Side-chain substitutions in a minibinder against a Planctomycetaceae carboxypeptidase regulatory-like domain

The target, a carboxypeptidase regulatory-like domain-containing protein from a Planctomycetaceae bacterium, had the sequence: MKKLHCFILFFSLTAFLGCGGKYPLTGKVTFSDDGSPIPECIVFFVKDTFLAQGNVIKADGTYLVGSTGLKDGLPPGEYQVYIAGAQNVTTTPQGENIYTSQIDDKYRSVETSGLAFTVDGKKRRFDIQLDRAPQTGK

The starting binder, of 71 residues, had the sequence: MKKFSKKFSKKFLKNLAEIAFKIQRIILAVFKKTKKTVKGADKKSVKSLYRAFQDMISNLIFLLQKLLENQ

Co-folded model of the target and the binder:
């Protein structure tokens, strides 16, 4: 039991030091106007041809990034970030689903999002504030 | 077709997620290669197709995580 606890602690410390692998990254996604959590969305991290994603599943807006497996972190580097999800769904009487964005459409592409994060093992948290979608008829 | 069972092991679902992450990276790599060789208006078509495939695979990853967390 004592050796098992030391092994678990040693394994965790080794992963924490980043032996050329992946670093953990967590965060919270909120609306910029009132700080309320954004419910279901996906946070994408893009570096060249590499892609990682954090899934916001719970109502508190939190996510943990995965890249080769669920919630297993991502390699170091400079990432551009974009957001999928954060939509309302309305079903028409004809049975069609209509999706309306809760957040500004600029966040849907790396070219327009303005979101970036550098993974270097120092910062393990990336909290993101997103502007609400503009109101129609204003 | 039989209803999807919650008897699937956590290891099986985690393995499916790992495969899905590999596919996700392949889709991105193909898109970036294709974008370099495609001209003008065809770039919009390639981007739309990329978005459709990427949405499918990323939503699968989302669902797999949701299933695992509900067990």
């Amino acid at each position: 039991m004592k050796k098992l606890h030391c092994f678990i602690l040693f394994f965790s410390l080794t992963a924490f030091l980043g032996c050329g692998g992946k670093y953990p990254l967590t965060g919270k996604v909120t609306f910029s106007d009132d700080g309320s959590p954004i419910p279901e969305c996906i946070v994408f991290f893009v570096k060249d041809t590499f892609l990682a994603q954090g899934n916001v599943i719970k109502a508190d807006g939190t996510y943990l990034v995965g890249s080769t497996g669920l919630k297993d972190g991502l390699p170091p580097g400079e990432y551009q970030v974009y957001i999928a999800g954060a939509q309302n769904v309305t079903t028409t009487p004809q049975g069609e689903n209509i999706y309306t964005s809760q957040i500004d459409d600029k966040y849907r592409s790396v070219e327009t999002s303005g979101l970036a994060f550098t993974v270097d093992g120092k910062k393990r948290r990336f909290d993101i504030q997103l502007d609400r979608a503009p109101q129609t008829g204003k | 077709m039989k209803k999807f069972s919650k008897k699937f092991s956590k290891k099986f679902l985690k393995n499916l997620a790992e495969i899905a992450f590999k596919i996700q990276r392949i889709i991105l790599a193909v898109f970036k290669k294709t974008k370099k060789t495609v001209k003008g208006a065809d770039k919009k078509s390639v981007k739309s197709l990329y978005r459709a495939f990427q949405d499918m695979i990323s939503n699968l990853i989302f669902l797999l995580q949701k299933l695992l967390e509900n067990q």

The site comprised a group of target strands and their adjoining loops. The binder's first helix lay against target residues Asp48 to Gln53 and the Gly66 to Leu70 loop. Its second helix crossed target Ile42, Phe44 and Asn55 and formed salt bridges with Glu40 and Lys71. All structures and changes in binding described here were computed, and none was confirmed by measurement. Each variant was made from the working design, the best obtained up to that point.

(1) When Phe21Tyr+Arg51His was introduced, binding was predicted to weaken. Binder Phe21 had rested against target Gln53 and the Gly66 to Leu70 loop; tyrosine kept the loop but lost Gln53. On the second helix, histidine gave up the arginine's hydrogen bond to the backbone of target Arg108. Hydrogen bonds from binder Gln24 to target Gln53 and from binder Lys32 to the target Asp48 backbone also disappeared. Neither substitution could be blamed individually.

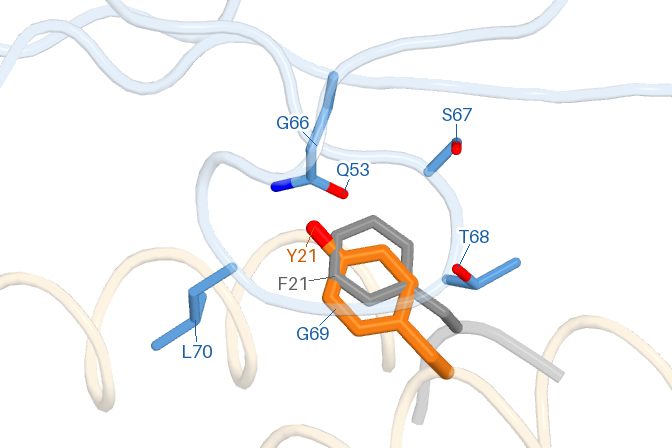
Phe21Tyr beside target Gln53 and Gly66 to Leu70, with the old side chain in gray, the new in orange and target residues in blue. In every panel, a dashed line is a polar contact in that particular model; the text goes by what most predictions agree on, which may be fewer bonds.

(2) For predicted binding, Phe21Glu+Glu69Pro was severely harmful. The variant could not be placed reliably on the target, so its contacts were unknown. Glutamate replaced a well-packed aromatic ring with a charge, while proline removed the salt-bridge partner of target Lys71 and may have distorted the end of the second helix. Either could plausibly have been responsible.

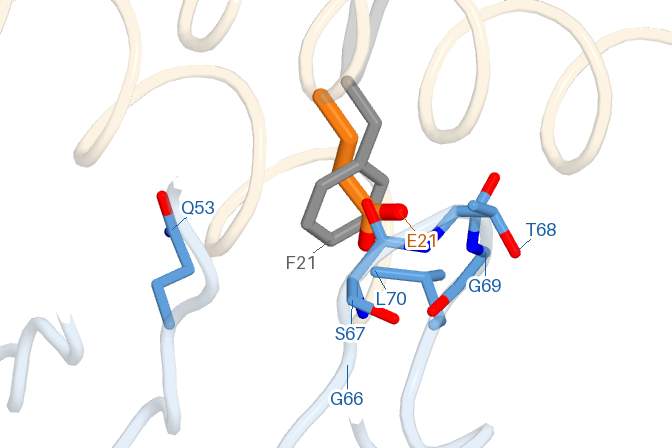
Phe21Glu, laid onto the earlier design's pose, with target Gln53 and Gly66 to Leu70.

(3) Gln65Ser+Glu69Val produced a large fall in predicted affinity. Binder Gln65 had hydrogen-bonded to target Asn55 and lain against Ile57, Leu70 and Lys71; the shorter serine merely touched Asn55 and Leu70. Valine met target Ile57 but could not replace the salt bridge to Lys71. The combined loss of polar contacts probably outweighed a new hydrogen bond from binder Arg25 to the backbone of target Leu51.

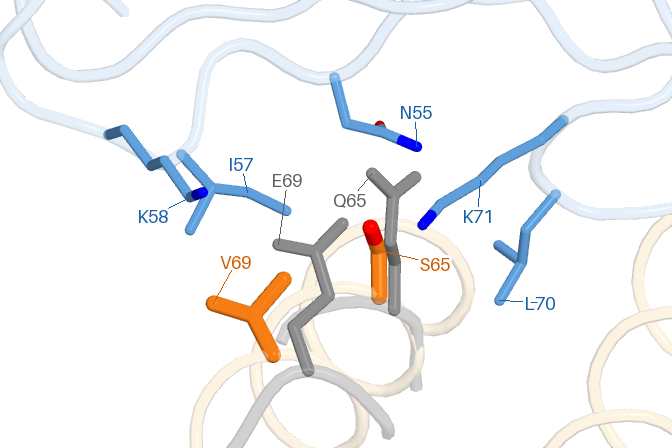
Gln65Ser+Glu69Val with target Asn55, Ile57, Lys58, Leu70 and Lys71.

(4) With Gln65Glu, the binder's modelled hold on the target was essentially unchanged. Glutamate, nearly identical to glutamine in shape, retained the hydrogen bond to target Asn55 and the same packing, and binder Ser58 gained a hydrogen bond to target Gln53. Reach and hydrogen bonding thus seemed to matter more than charge at position 65. The substitution was not kept.

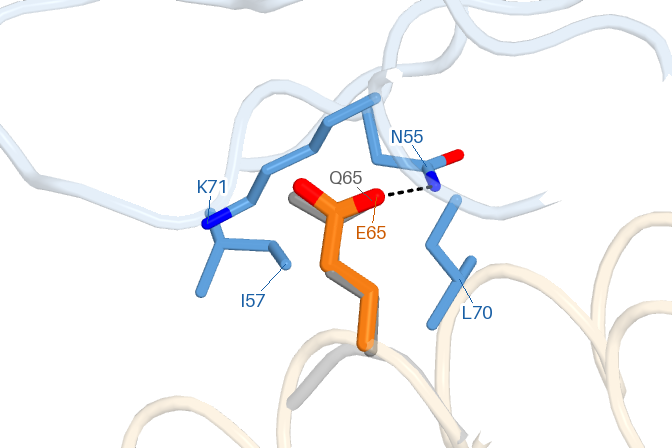
Gln65Glu with target Asn55, Ile57, Leu70 and Lys71.

(5) With Leu64Tyr+Glu69Asp, the binder was predicted to rank alongside the working design. Tyrosine, like leucine, only grazed target Leu70, so its larger ring added little. Aspartate preserved the salt bridge to target Lys71, suggesting that a shorter acid sufficed at position 69. The starting sequence remained the working design.

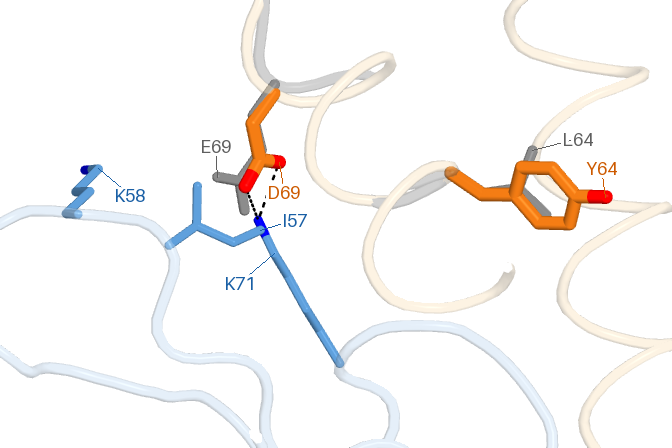
Leu64Tyr+Glu69Asp with target Ile57, Lys58 and Lys71.

(6) When Arg25Asn+Lys35Gln was introduced, binding was predicted to improve. Binder Arg25 had lain against target Phe50 and hydrogen-bonded to the backbone of Ser67. The compact asparagine bonded instead to the backbone of target Leu51, against which binder Leu28 now also packed. Position 35 made no persistent contact with either side chain, so Asn25 was the likelier contributor, although it was not tested alone. The gain came despite the loss of the hydrogen bonds from binder Gln24 and Lys32, which suggested that these were dispensable. This variant became the working design.

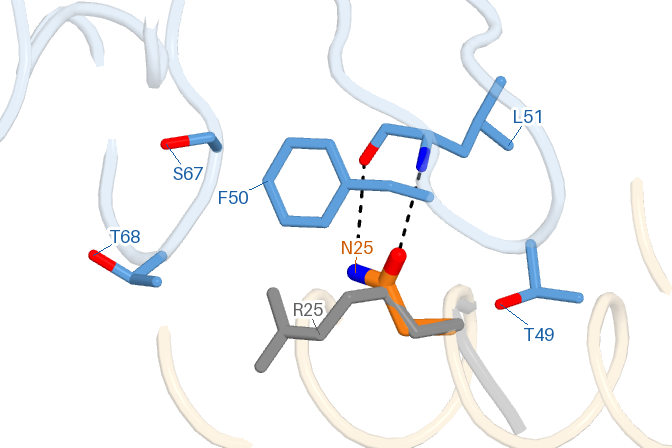
Arg25Asn with target Thr49, Phe50, Leu51, Ser67 and Thr68.

(7) Ser58Glu was detrimental to predicted binding. Binder Ser58, midway along the second helix, sat against target Phe44 and hydrogen-bonded through its backbone to Gln53. Glutamate kept both interactions and also reached target Ile42. The extra contact was probably costly because it placed a larger, charged group against hydrophobic side chains.

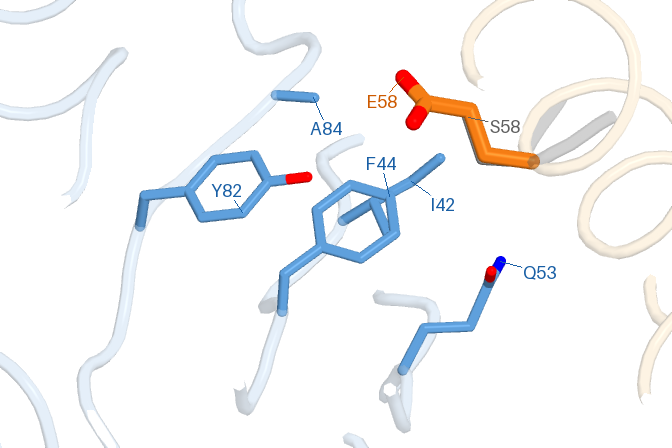
Ser58Glu with target Ile42, Phe44, Gln53, Tyr82 and Ala84.

(8) Gln54His raised the predicted affinity. The glutamine had touched target Leu51, whereas histidine packed against target Phe44 and Tyr82 and hydrogen-bonded to the latter. An imidazole offers both a flat ring and polar nitrogens, which likely suited this aromatic patch. Binder Gln24 recovered its hydrogen bond to target Gln53, while binder Leu28 lost contact with target Leu51. His54 was carried forward in the new working design.

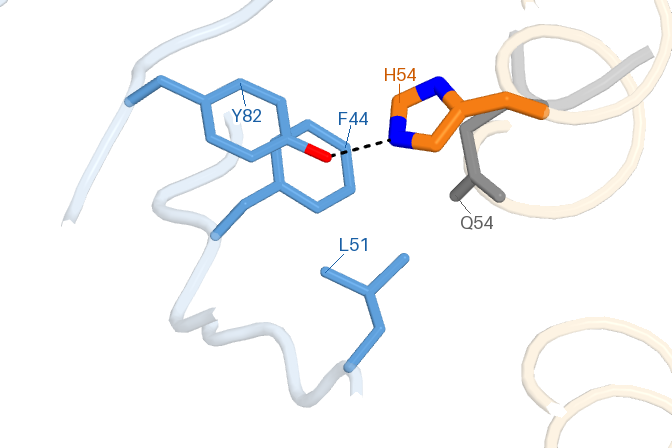
Gln54His with target Phe44, Leu51 and Tyr82.

(9) With Ala17Glu, the modelled hold on the target loosened greatly. Both side chains touched target Leu70, but glutamate brought bulk and charge to that nonpolar residue. Binder Phe21 lost target Gln53 and Gly66, and binder Gln24 lost target Leu51. Meanwhile binder Phe31 reached target Thr49, and binder Tyr50 and His54 reached target Leu51. This pattern suggested that the binder had shifted to accommodate the glutamate, at the expense of the packing around Phe21.

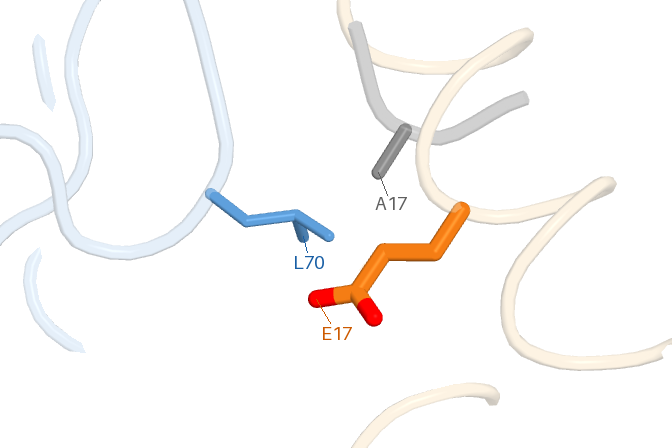
Ala17Glu with target Leu70.

(10) With Asp42Gln+Ser48Ala, the binder was expected to rank level with the working design. Neither position, both early in the second helix, engaged the target consistently before or after substitution. Binder Leu28 lost its contact with target Phe50 at no evident cost. The pair was not retained.

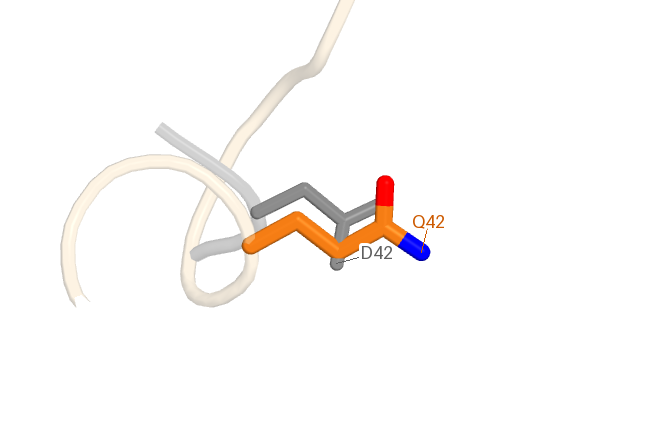
Asp42Gln, with no target residue near enough to be drawn.

(11) When Ala29Val+His54Leu was introduced, binding was predicted to weaken. Valine turned a marginal contact with target Thr49 into firmer packing, and binder Leu28 regained target Leu51. Leucine at position 54, however, lost target Phe44 and Tyr82, including the hydrogen bond, and lay against Leu51 as the original glutamine had. Losing the histidine was the more probable cause, given its earlier benefit alone, though a cost from valine could not be excluded.

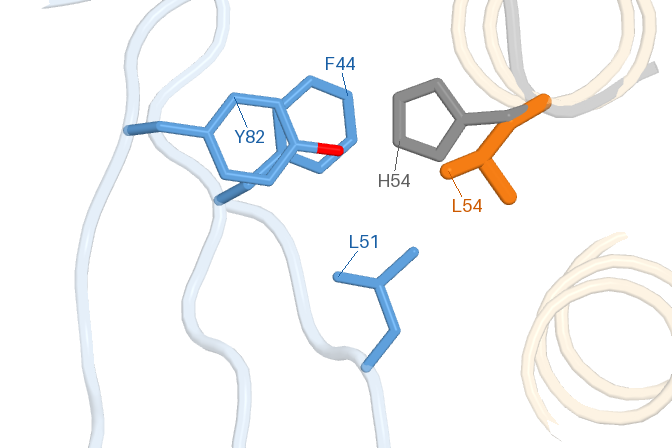
His54Leu with target Phe44, Leu51 and Tyr82.

(12) For predicted binding, Ile61Gln was unfavorable. Both side chains packed against target Gln53 from the second helix, so the contacts did not explain the decline. A branched hydrophobic residue may simply have filled this space better than a flexible amide that gained no hydrogen bond to the target.

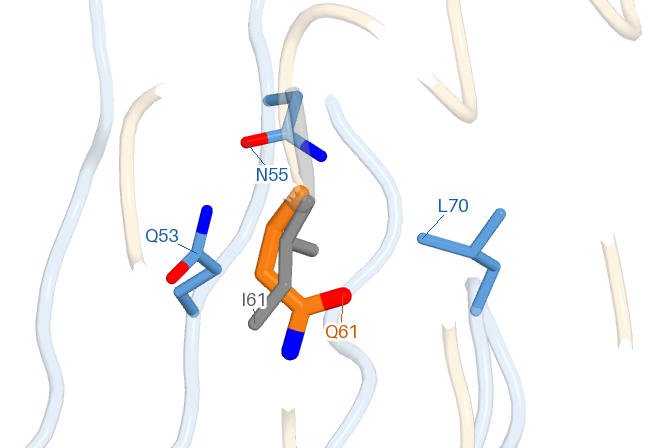
Ile61Gln with target Gln53, Asn55 and Leu70.

(13) Glu18Lys left the predicted affinity about the same. On the first helix, both side chains only brushed target Thr68 and Gly69. Tolerance of a charge reversal suggested that the position faced largely toward solvent, in contrast to the adjacent Ala17. Glu18 was retained.

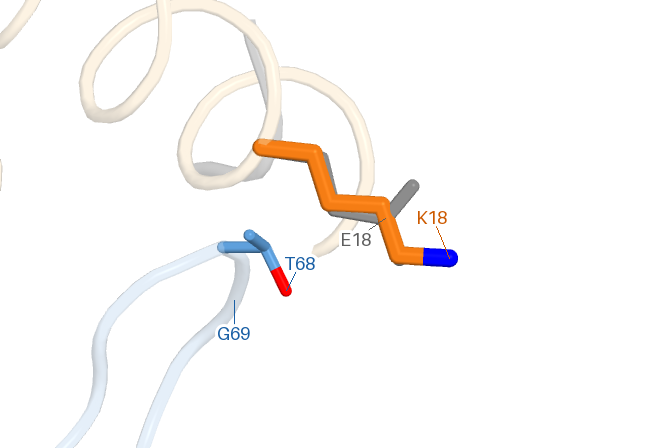
Glu18Lys with target Thr68 and Gly69.

(14) With Ser58Gln, the computed hold on the target loosened. Like glutamate, glutamine added target Ile42 while keeping Phe44 and the backbone hydrogen bond to Gln53. In addition, binder Phe21 lost target Gln53, and binder His54 no longer packed against target Tyr82. Since the neutral and acidic side chains both fared poorly, charge alone was an unlikely explanation, and a long polar residue probably crowded this position.

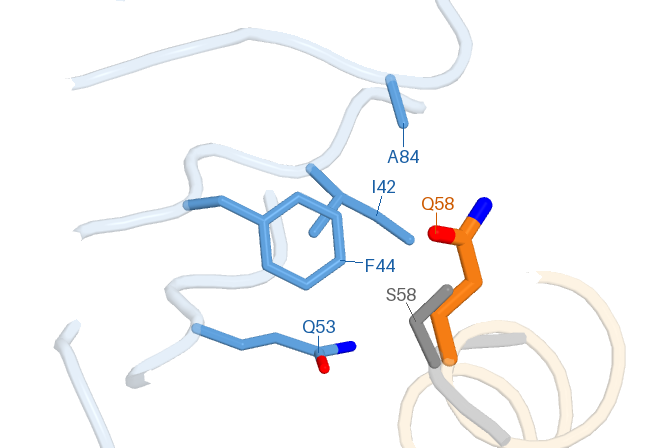
Ser58Gln with target Ile42, Phe44, Gln53 and Ala84.

(15) With Gln65Glu, now in the background containing Asn25, Gln35 and His54, the binder was predicted to rank alongside the working design. The hydrogen bond to target Asn55 and the packing against Ile57, Leu70 and Lys71 again persisted. Glutamate formed no salt bridge with Lys71, which may explain why its charge brought no benefit. Gln65 was retained.

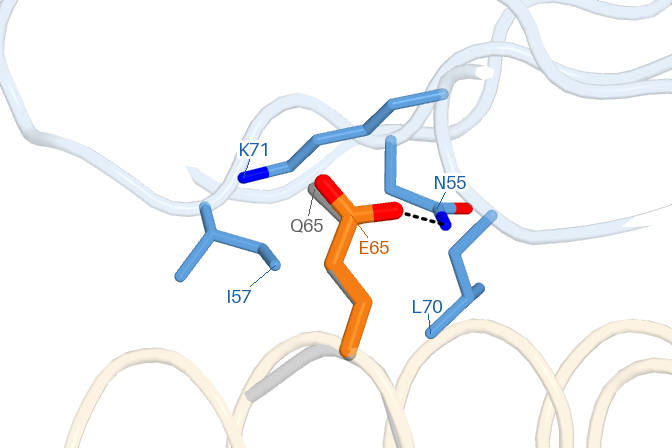
Gln65Glu with target Asn55, Ile57, Leu70 and Lys71.

(16) When Lys7Tyr was introduced, binding was predicted to stay about the same. The position lay in a loop near the binder's amino terminus, where neither side chain made lasting contact with the target. Binder Leu28 lost target Phe50, again without apparent penalty. The substitution was not adopted.

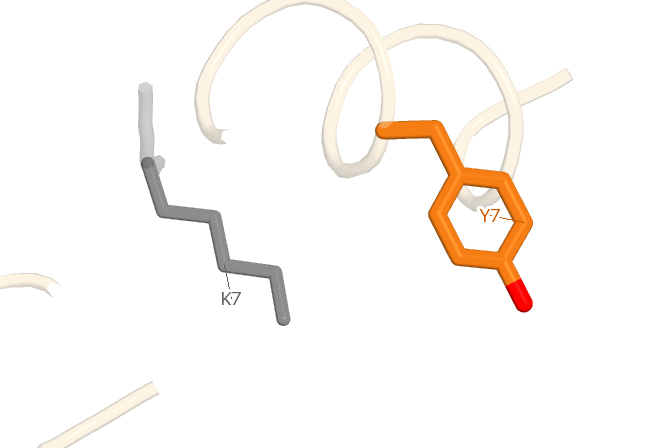
Lys7Tyr, with the old binder laid onto the new pose and no target residue near enough to be drawn.

The best design overall carried Arg25Asn+Lys35Gln+Gln54His. It had a confidently modelled interface and was predicted to bind better than the starting design. Its sequence was: MKKFSKKFSKKFLKNLAEIAFKIQNIILAVFKKTQKTVKGADKKSVKSLYRAFHDMISNLIFLLQKLLENQ

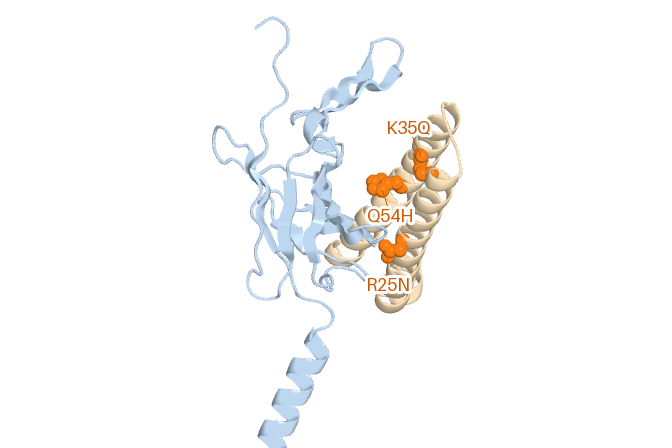
The final complex, with the target in pale blue, the binder in pale orange and side chains differing from the start as orange spheres.

On the first helix, the predictions favored a small Ala17 against target Leu70, with Phe21 spanning target Gln53 and the Gly66 to Leu70 loop. They also favored Asn25, bonded to the target Leu51 backbone, although the evidence for positions 21 and 25 came only from paired substitutions. On the second helix, they favored a hydrogen-bonding ring, His54, against target Phe44 and Tyr82, followed by a small Ser58 and a hydrophobic Ile61. Glutamine or glutamate at position 65 served target Asn55, and an acid at position 69 paired with target Lys71. Binder Phe62, packed against target Ile42 and Asn55 to Ile57, and binder Lys66, paired with target Glu40, also contributed contacts but were never varied.

The predictions argued against glutamate at position 17, long polar side chains at 58, glutamine at 61, and removing the polar contacts at 65 and 69 together. Substitutions at the peripheral binder positions 7, 18, 42, 48 and 64 offered no predicted advantage.